Client: The surface this nanobody covers on its target, a polyketide cyclase from Erwiniaceae, spans several strands, nearby loops and part of a helix.

The target sequence is: MLPSHVVTQTIARNWVDLYETIWKPTFFPRWAAGLSQSEMSPQGERWKTSGPAGEVLIRFTDHNPYGIMDHYVDSGLGKEVYVPMRIIANEQGAQVMITLFCDSLTSEAHFAEDIAAVERDLQTLNQLMTG

The starting nanobody is: QVQLQESGGGLVEAGGSLRLSCLGSGLTSKLLDMGWFRQAPGKEREFVASISVDDGETNYADSVKGRFTISRDNAKNTVYLQMSSLKPEDTAVYYCAGRISWPFRVWGQGTQVTVSS

In silico complex, binder last:
């Protein structure tokens, strides 16, 4: 069982409206700087994009009524990293959550840097959706 | 892109030693952590050892502590796994792994280590 951290961001938009706006893989590059630095292009059941250090393949969750935006990131050899991402209702607004797992390869200091980067990406998403 | 290449695998008798090497190429300045995993036939891939590129902090799986040493040569972008007191249960394909930022991980193709009784 790995150490984990949930990054959360409130966004002042109805949660269904938010989900329907951001669920598609092609939207991720507009806010998720840590995940994608180029447009998403389909490749079978996965999507190809440029990550921070090269091409990656990402498998996304299909459109659903639950606000699930889980995705699986493959940087090579078919070894996926699970990225849980959810949108839930918070009264008239929404709460977006991303869970990070600290695997044995990752130092404690680098895990803290990962958390901060995800926080910045969700702040970008909030600005994009409310500004 | 970052690419990782393992070398140094082979056949060795129980109690013997072997040194694995992992050479990084491409955008290696993006690597923050490097390490080794292994996968025995019919088993899940398991963590062996890791090293932080910045400060050299190391971690080891309990099953290899005291027998394996991970080290890094910054000048050559190479990580080593010195394996000593090898046991038949150490037989596996050994994979080099690197971490750029969450959630990105890069893997080598693997090198076979076989420890005979």
């Amino acid at each position: 069982m790995l150490p984990s951290h949930v990054v959360t961001q409130t966004i002042a938009r109805n949660w269904v409206d938010l989900y329907e706006t951001i669920w598609k893989p092609t939207f991720f590059p507009r806010w998720a700087a840590g995940l994608s630095q180029s447009e998403m292009s389909p490749q079978g059941e996965r999507w190809k994009t440029s990550g921070p250090a090269g091409e990656v393949l990402i498998r996304f969750t299909d459109h659903n009524p639950y606000g699930i935006m889980d995705h699986y990131v493959d940087s090579g050899l078919g070894k996926e990293v699970y990225v849980p991402m959810r949108i839930i209702a918070n009264e008239q607004g929404a709460q977006v959550m991303i869970t990070l797992f600290c695997d044995s390869l990752t130092s404690e200091a680098h895990f803290a840097e990962d958390i901060a980067a995800v926080e910045r990406d969700l702040q970008t998403l909030n600005q994009l959706m409310t500004g | 892109q970052v690419q990782l290449q393992e070398s140094g695998g082979g056949l060795v008798e129980a109690g013997g030693s072997l040194r694995l090497s992992c050479l990084g190429s491409g955008l290696t300045s993006k690597l923050l952590d490097m390490g080794w995993f292994r996968q025995a036939p019919g088993k899940e891939r398991e963590f062996v050892a890791s090293i932080s590129v910045d400060d050299g902090e190391t971690n080891y799986a309990d099953s290899v502590k005291g027998r394996f040493t991970i080290s890094r040569d910054n000048a050559k972008n190479t990580v080593y796994l010195q394996m000593s007191s090898l046991k038949p249960e150490d037989t596996a394909v050994y994979y080099c792994a690197g971490r750029i930022s969450w959630p990105f991980r890069v893997w080598g193709q693997g090198t076979q280590v076989t420890v005979s009784s």

Consultant: Every structure and binding effect here is computed rather than measured. Numbering runs sequentially along each chain, not by an antibody scheme. Swaps are always in the binder, and each candidate is built on the running best and compared with it.

Client: Binder D33, in CDR1, rests on target L105 and H110 and hydrogen-bonds to H110. S101, in CDR3, grazes target P52 and D114. Gain, loss or no change from D33W with S101R?

Consultant: A large predicted loss, with no reliable pose to inspect. Tryptophan may be too bulky here, but the pair cannot be separated.

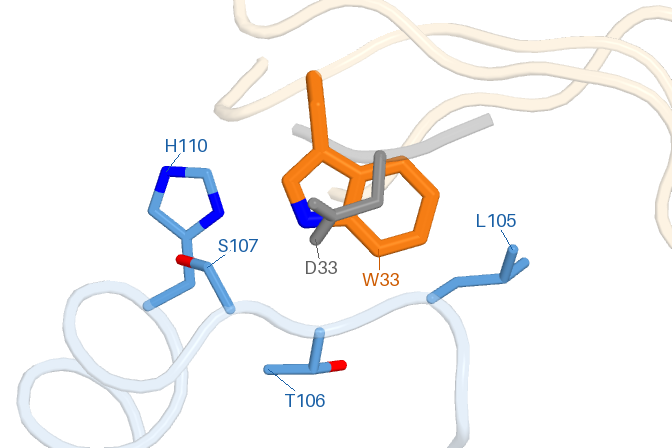
D33W beside target L105, T106, S107 and H110, with the old side chain gray, the new one orange and target residues blue. Throughout, dashed lines are the polar contacts of just the one model drawn; some don't hold up in repeat predictions, and the text doesn't count them.

Client: In CDR2, D54 hydrogen-bonds to target H110, while CDR3's I100 lies against target A53. Are D54G, I100V and S101R together likely to make the binder stickier?

Consultant: No, predicted binding is about unchanged. G54 has no lasting contact, V100 touches target P52 and A53, and R101 hydrogen-bonds to the target backbone at A33 and G34. Gains and losses may cancel. Arginine seems tolerable at 101, which points to D33W as the earlier problem.

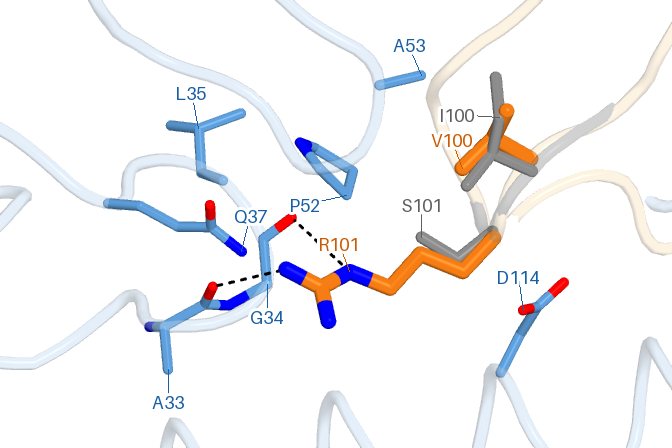
S101R and I100V near target A33, G34, P52 and A53.

Client: In CDR2, S50 touches target L105 and S52 skims target H110. Do S50V and S52D improve complementarity?

Consultant: Yes, predicted binding improves, and this becomes the running best. V50 stays against target L105, while D52 gains a hydrogen bond to target S107. A greasy neighbor suits leucine and a carboxylate suits a hydroxyl, so either swap could contribute.

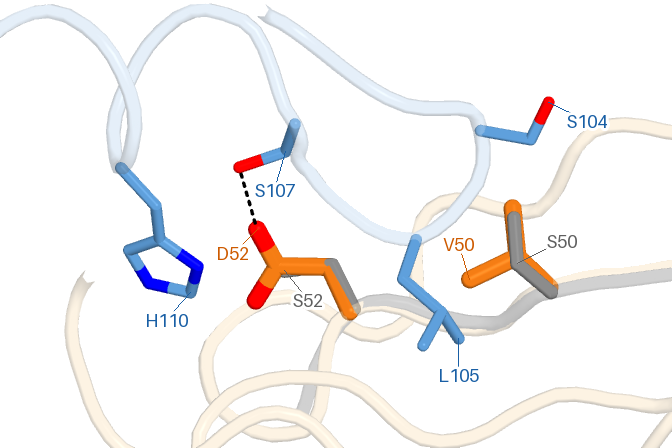
S50V and S52D near target S104, L105, S107 and H110.

Client: CDR3's W102 lies against target V83, L100 and D114, with its backbone bonded to D114. S101 has only glancing contacts. Is the S101M, W102N variant worth pursuing?

Consultant: No, it is predicted to bind worse. M101 meets target P52, and N102 keeps the backbone bond but loses target V83. A small amide probably fills this hydrophobic site poorly, though methionine may share the blame.

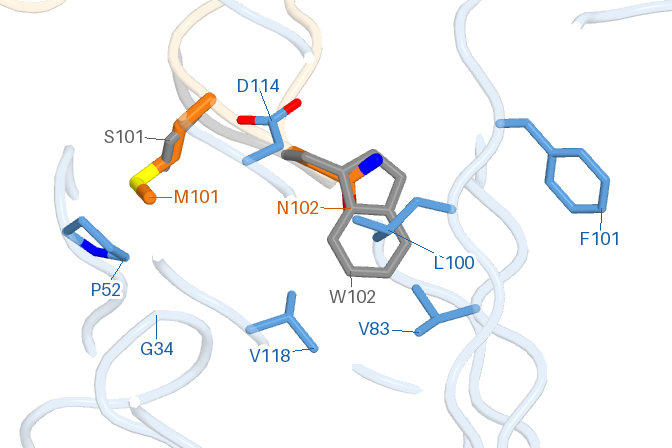
W102N and S101M near target P52, V83, L100 and D114.

Client: CDR1's L32 touches target H110, and V50 touches target L105. CDR3's R99 contacts target L105 and T106 and forms a salt bridge with D114. Would L32K, V50S and R99H hurt the grip?

Consultant: No, they are predicted to improve it, giving a new running best that retains D52. K32 forms a salt bridge with target E113, the restored S50 bonds to target S104's backbone, and H99 hydrogen-bonds to target T106 and D114. Better polar pairing is plausible, but no single swap can take the credit.

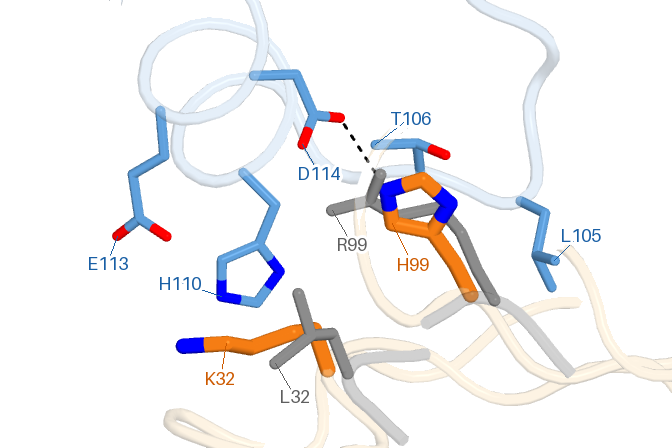
R99H and L32K near target L105, T106, H110, E113 and D114.

Client: Binder D33 now touches target L105, T106 and H110, bonding to H110 and the S107 backbone. Gain, loss or no change from D33Y?

Consultant: A large loss in predicted binding. Tyrosine bonds to target S107 but no longer to H110, and binder D52 and D54 lose their hydrogen bonds too. The ring probably crowds this polar cluster.

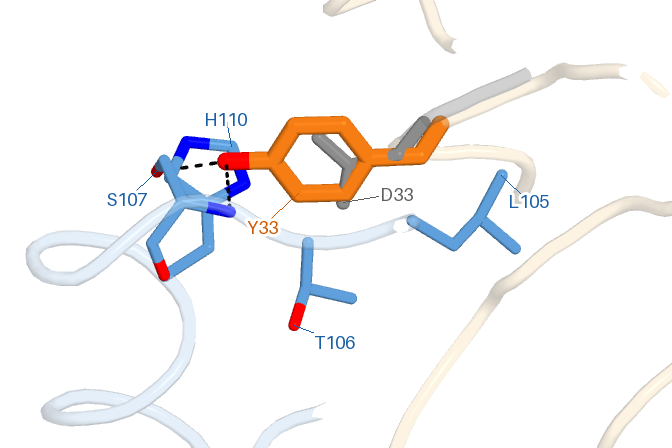
D33Y among target L105, T106, S107 and H110.

Client: Binder D54 has its hydrogen bond to target H110. Is D54Y likely to make the binder stickier?

Consultant: No, it is likely unchanged. Tyrosine only brushes target H110, so that bond appears dispensable, consistent with the earlier candidate carrying glycine here.

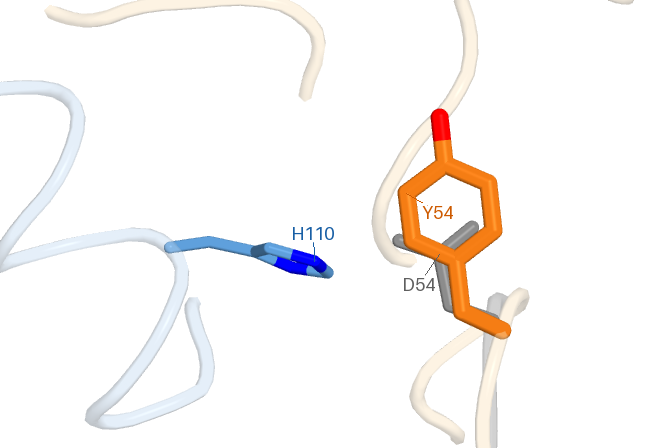
D54Y beside target H110.

Client: G35, in CDR1, makes only faint contact with target L105. Does G35E improve complementarity?

Consultant: No, predicted binding worsens sharply, and no dependable pose emerges. Glycine may leave space for the target's leucine, which a long, charged side chain would invade.

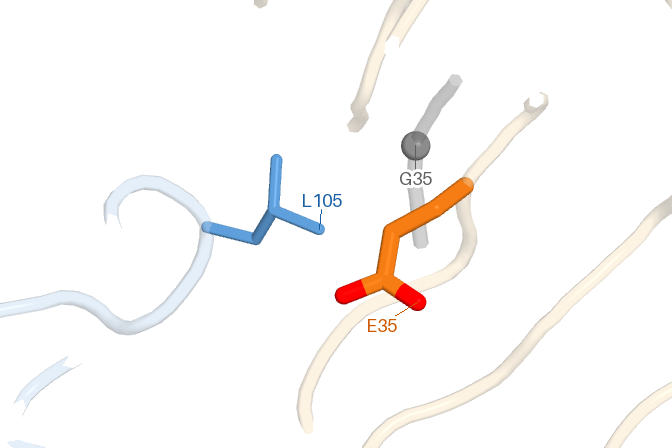
G35E beside target L105.

Client: Back to binder D33, with its bonds to target H110 and the S107 backbone. Is D33L worth pursuing?

Consultant: No, it is expected to bind worse. Leucine still touches target L105, T106 and H110 but makes neither bond, and binder S50 and D52 lose their bonds to target S104 and S107. Similar size seems insufficient without a polar tip.

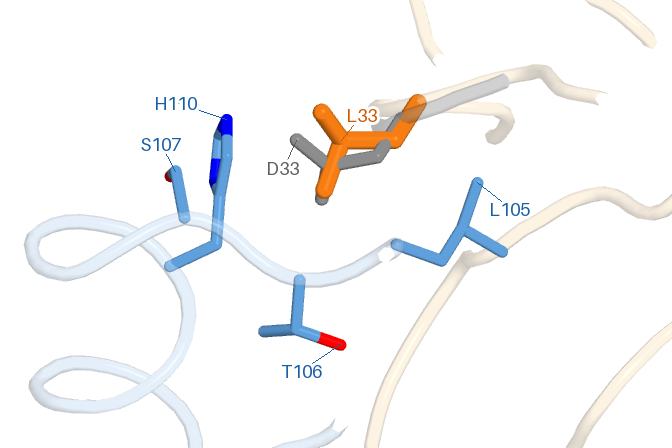
D33L among target L105, T106, S107 and H110.

Client: Binder K32 touches target H110 and pairs with E113. CDR3's P103 nestles against target V73, V81 and V83. Would K32A with P103S hurt the grip?

Consultant: Yes, the prediction is weaker binding. A32 stays on target H110 without the salt bridge, S103 reaches only target V73, and binder W102 slips off target I98 and T99. Proline probably both covers the valines and braces the loop, although the swaps are not isolated.

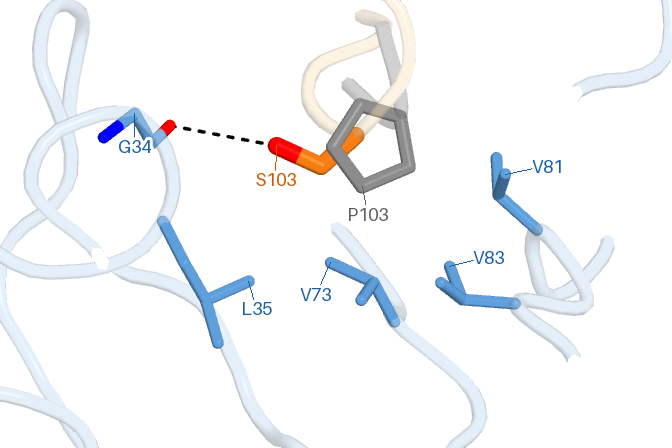
P103S near target V73, V81 and V83.

Client: Binder S101 hardly reaches target P52 and D114. Gain, loss or no change from S101V?

Consultant: Essentially no predicted change. Valine settles against target P52, while binder H99 loses its bond to target T106. Extra contact at 101 seems to buy little.

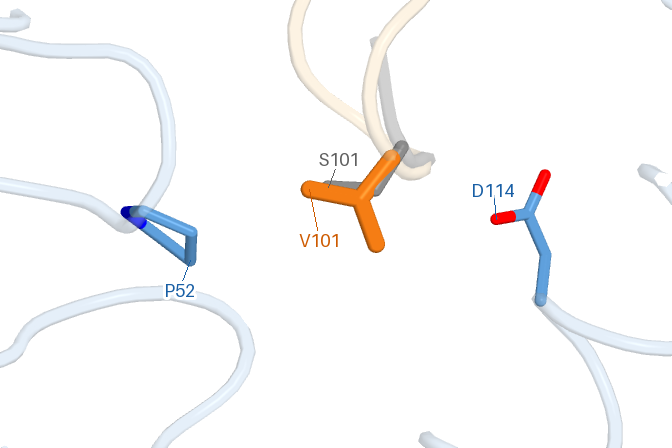
S101V near target P52 and D114.

Client: Binder D33 bonds to target S107 and H110, and W102 now covers target V83, I98, T99, L100, D114 and V118. Is D33E with W102Y likely to make the binder stickier?

Consultant: No, it likely stays about the same. E33 preserves the bonds to target S107 and H110. Y102 gives up target I98 and V118 but bonds to the target backbone at Y82 and T99. Keeping an acid and an aromatic ring may suffice, though the effects could offset each other.

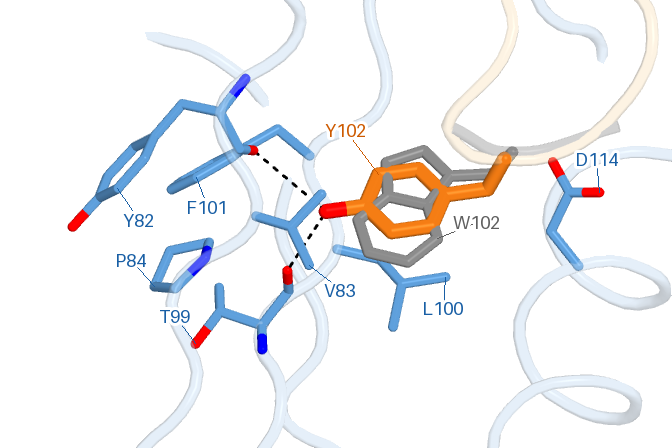
W102Y near target Y82, V83, T99, L100 and D114.

Client: Binder K32 pairs with target E113, and G35 grazes target L105. CDR3's R105 forms a salt bridge with target D103, touches L105 and bonds to T106. Do K32V, G35P and R105V improve complementarity?

Consultant: No, predicted binding is far worse, with no trustworthy pose. The swaps remove positive charges facing target acids and put a rigid proline in place of glycine. Any of them could be responsible.

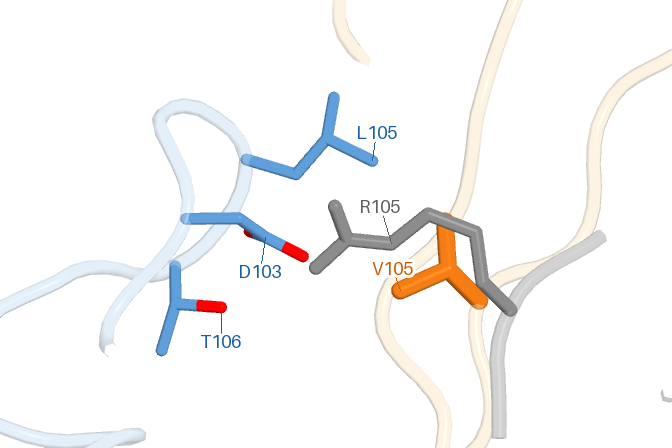
R105V near target D103, L105 and T106.

Client: Is G35S worth pursuing, given binder G35's slight contact with target L105?

Consultant: No, it is modelled as binding worse. Serine itself only skims target S104 and L105, but binder D33 and S50 both lose hold of L105. Even a small side chain seems to unseat this target loop, which fits the other swaps at 35.

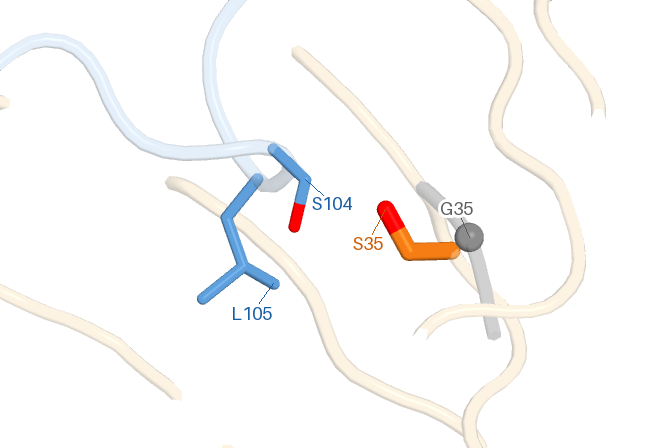
G35S beside target S104 and L105.

Client: A97, at the base of CDR3, scarcely contacts target L105. Would A97K hurt the grip?

Consultant: No, predicted binding holds about steady. Lysine touches target L105 and forms a salt bridge with D103. However, binder H99 loses target L105 and its bond to T106, and S50 loses its bond to target S104, perhaps cancelling the benefit.

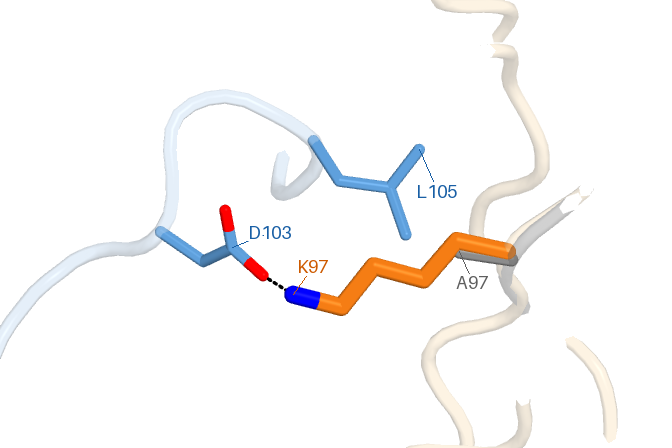
A97K near target D103 and L105.

Client: Binder R105 pairs with target D103, leans on L105 and bonds to T106. Gain, loss or no change from R105K?

Consultant: A predicted gain, making this the running best. Lysine keeps the links to target D103 and T106 but leaves L105. Binder W107 gains contact with target S75, and K32 trades its E113 salt bridge for a backbone bond to target H110. The slimmer cation may let the interface settle, though the contacts don't clearly explain the gain.

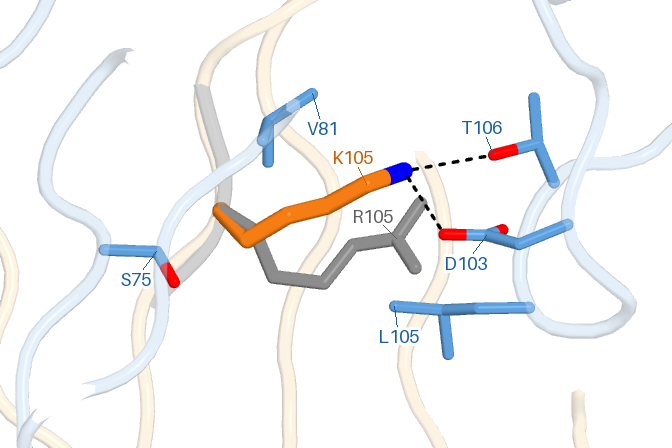
R105K near target S75, V81, D103, L105 and T106.

Client: Which design is best overall?

Consultant: That one, carrying L32K, S52D, R99H and R105K. It is predicted to bind far better than the start, with a confidently modelled interface.

Its sequence is: QVQLQESGGGLVEAGGSLRLSCLGSGLTSKLKDMGWFRQAPGKEREFVASIDVDDGETNYADSVKGRFTISRDNAKNTVYLQMSSLKPEDTAVYYCAGHISWPFKVWGQGTQVTVSS

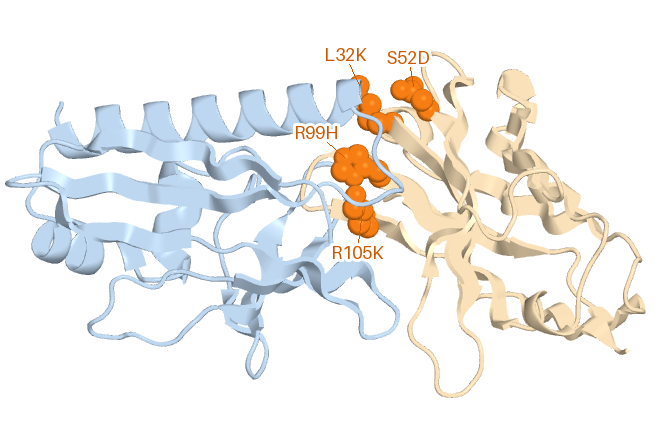
The whole final complex, with the target pale blue, the binder pale orange and side chains that differ from the start as orange spheres.

Client: So what does this target want from a binder?

Consultant: The predictions favor a hydrophobic CDR3 tip over the target's strands: an aromatic at 102, with proline at 103 against the valines. Binder F104 also lies here, on target L35, P52, V56 and V73, but is untested.

Around the target stretch from D103 to D114, they favor precise polar pairing. That means an acid at binder 33 for target S107 and H110, glycine at 35 beside target L105, and lysine over arginine at 105 for target D103. K32, S50, D52 and H99 suit this region too, although their support comes from combined swaps. Binder positions 54, 97 and 101 look more forgiving.

The predictions argue against aromatic or greasy residues at 33, adding a side chain at 35, and, less certainly, small polar residues at 102 or 103. A new contact seems to bring little when it costs the neighbors theirs.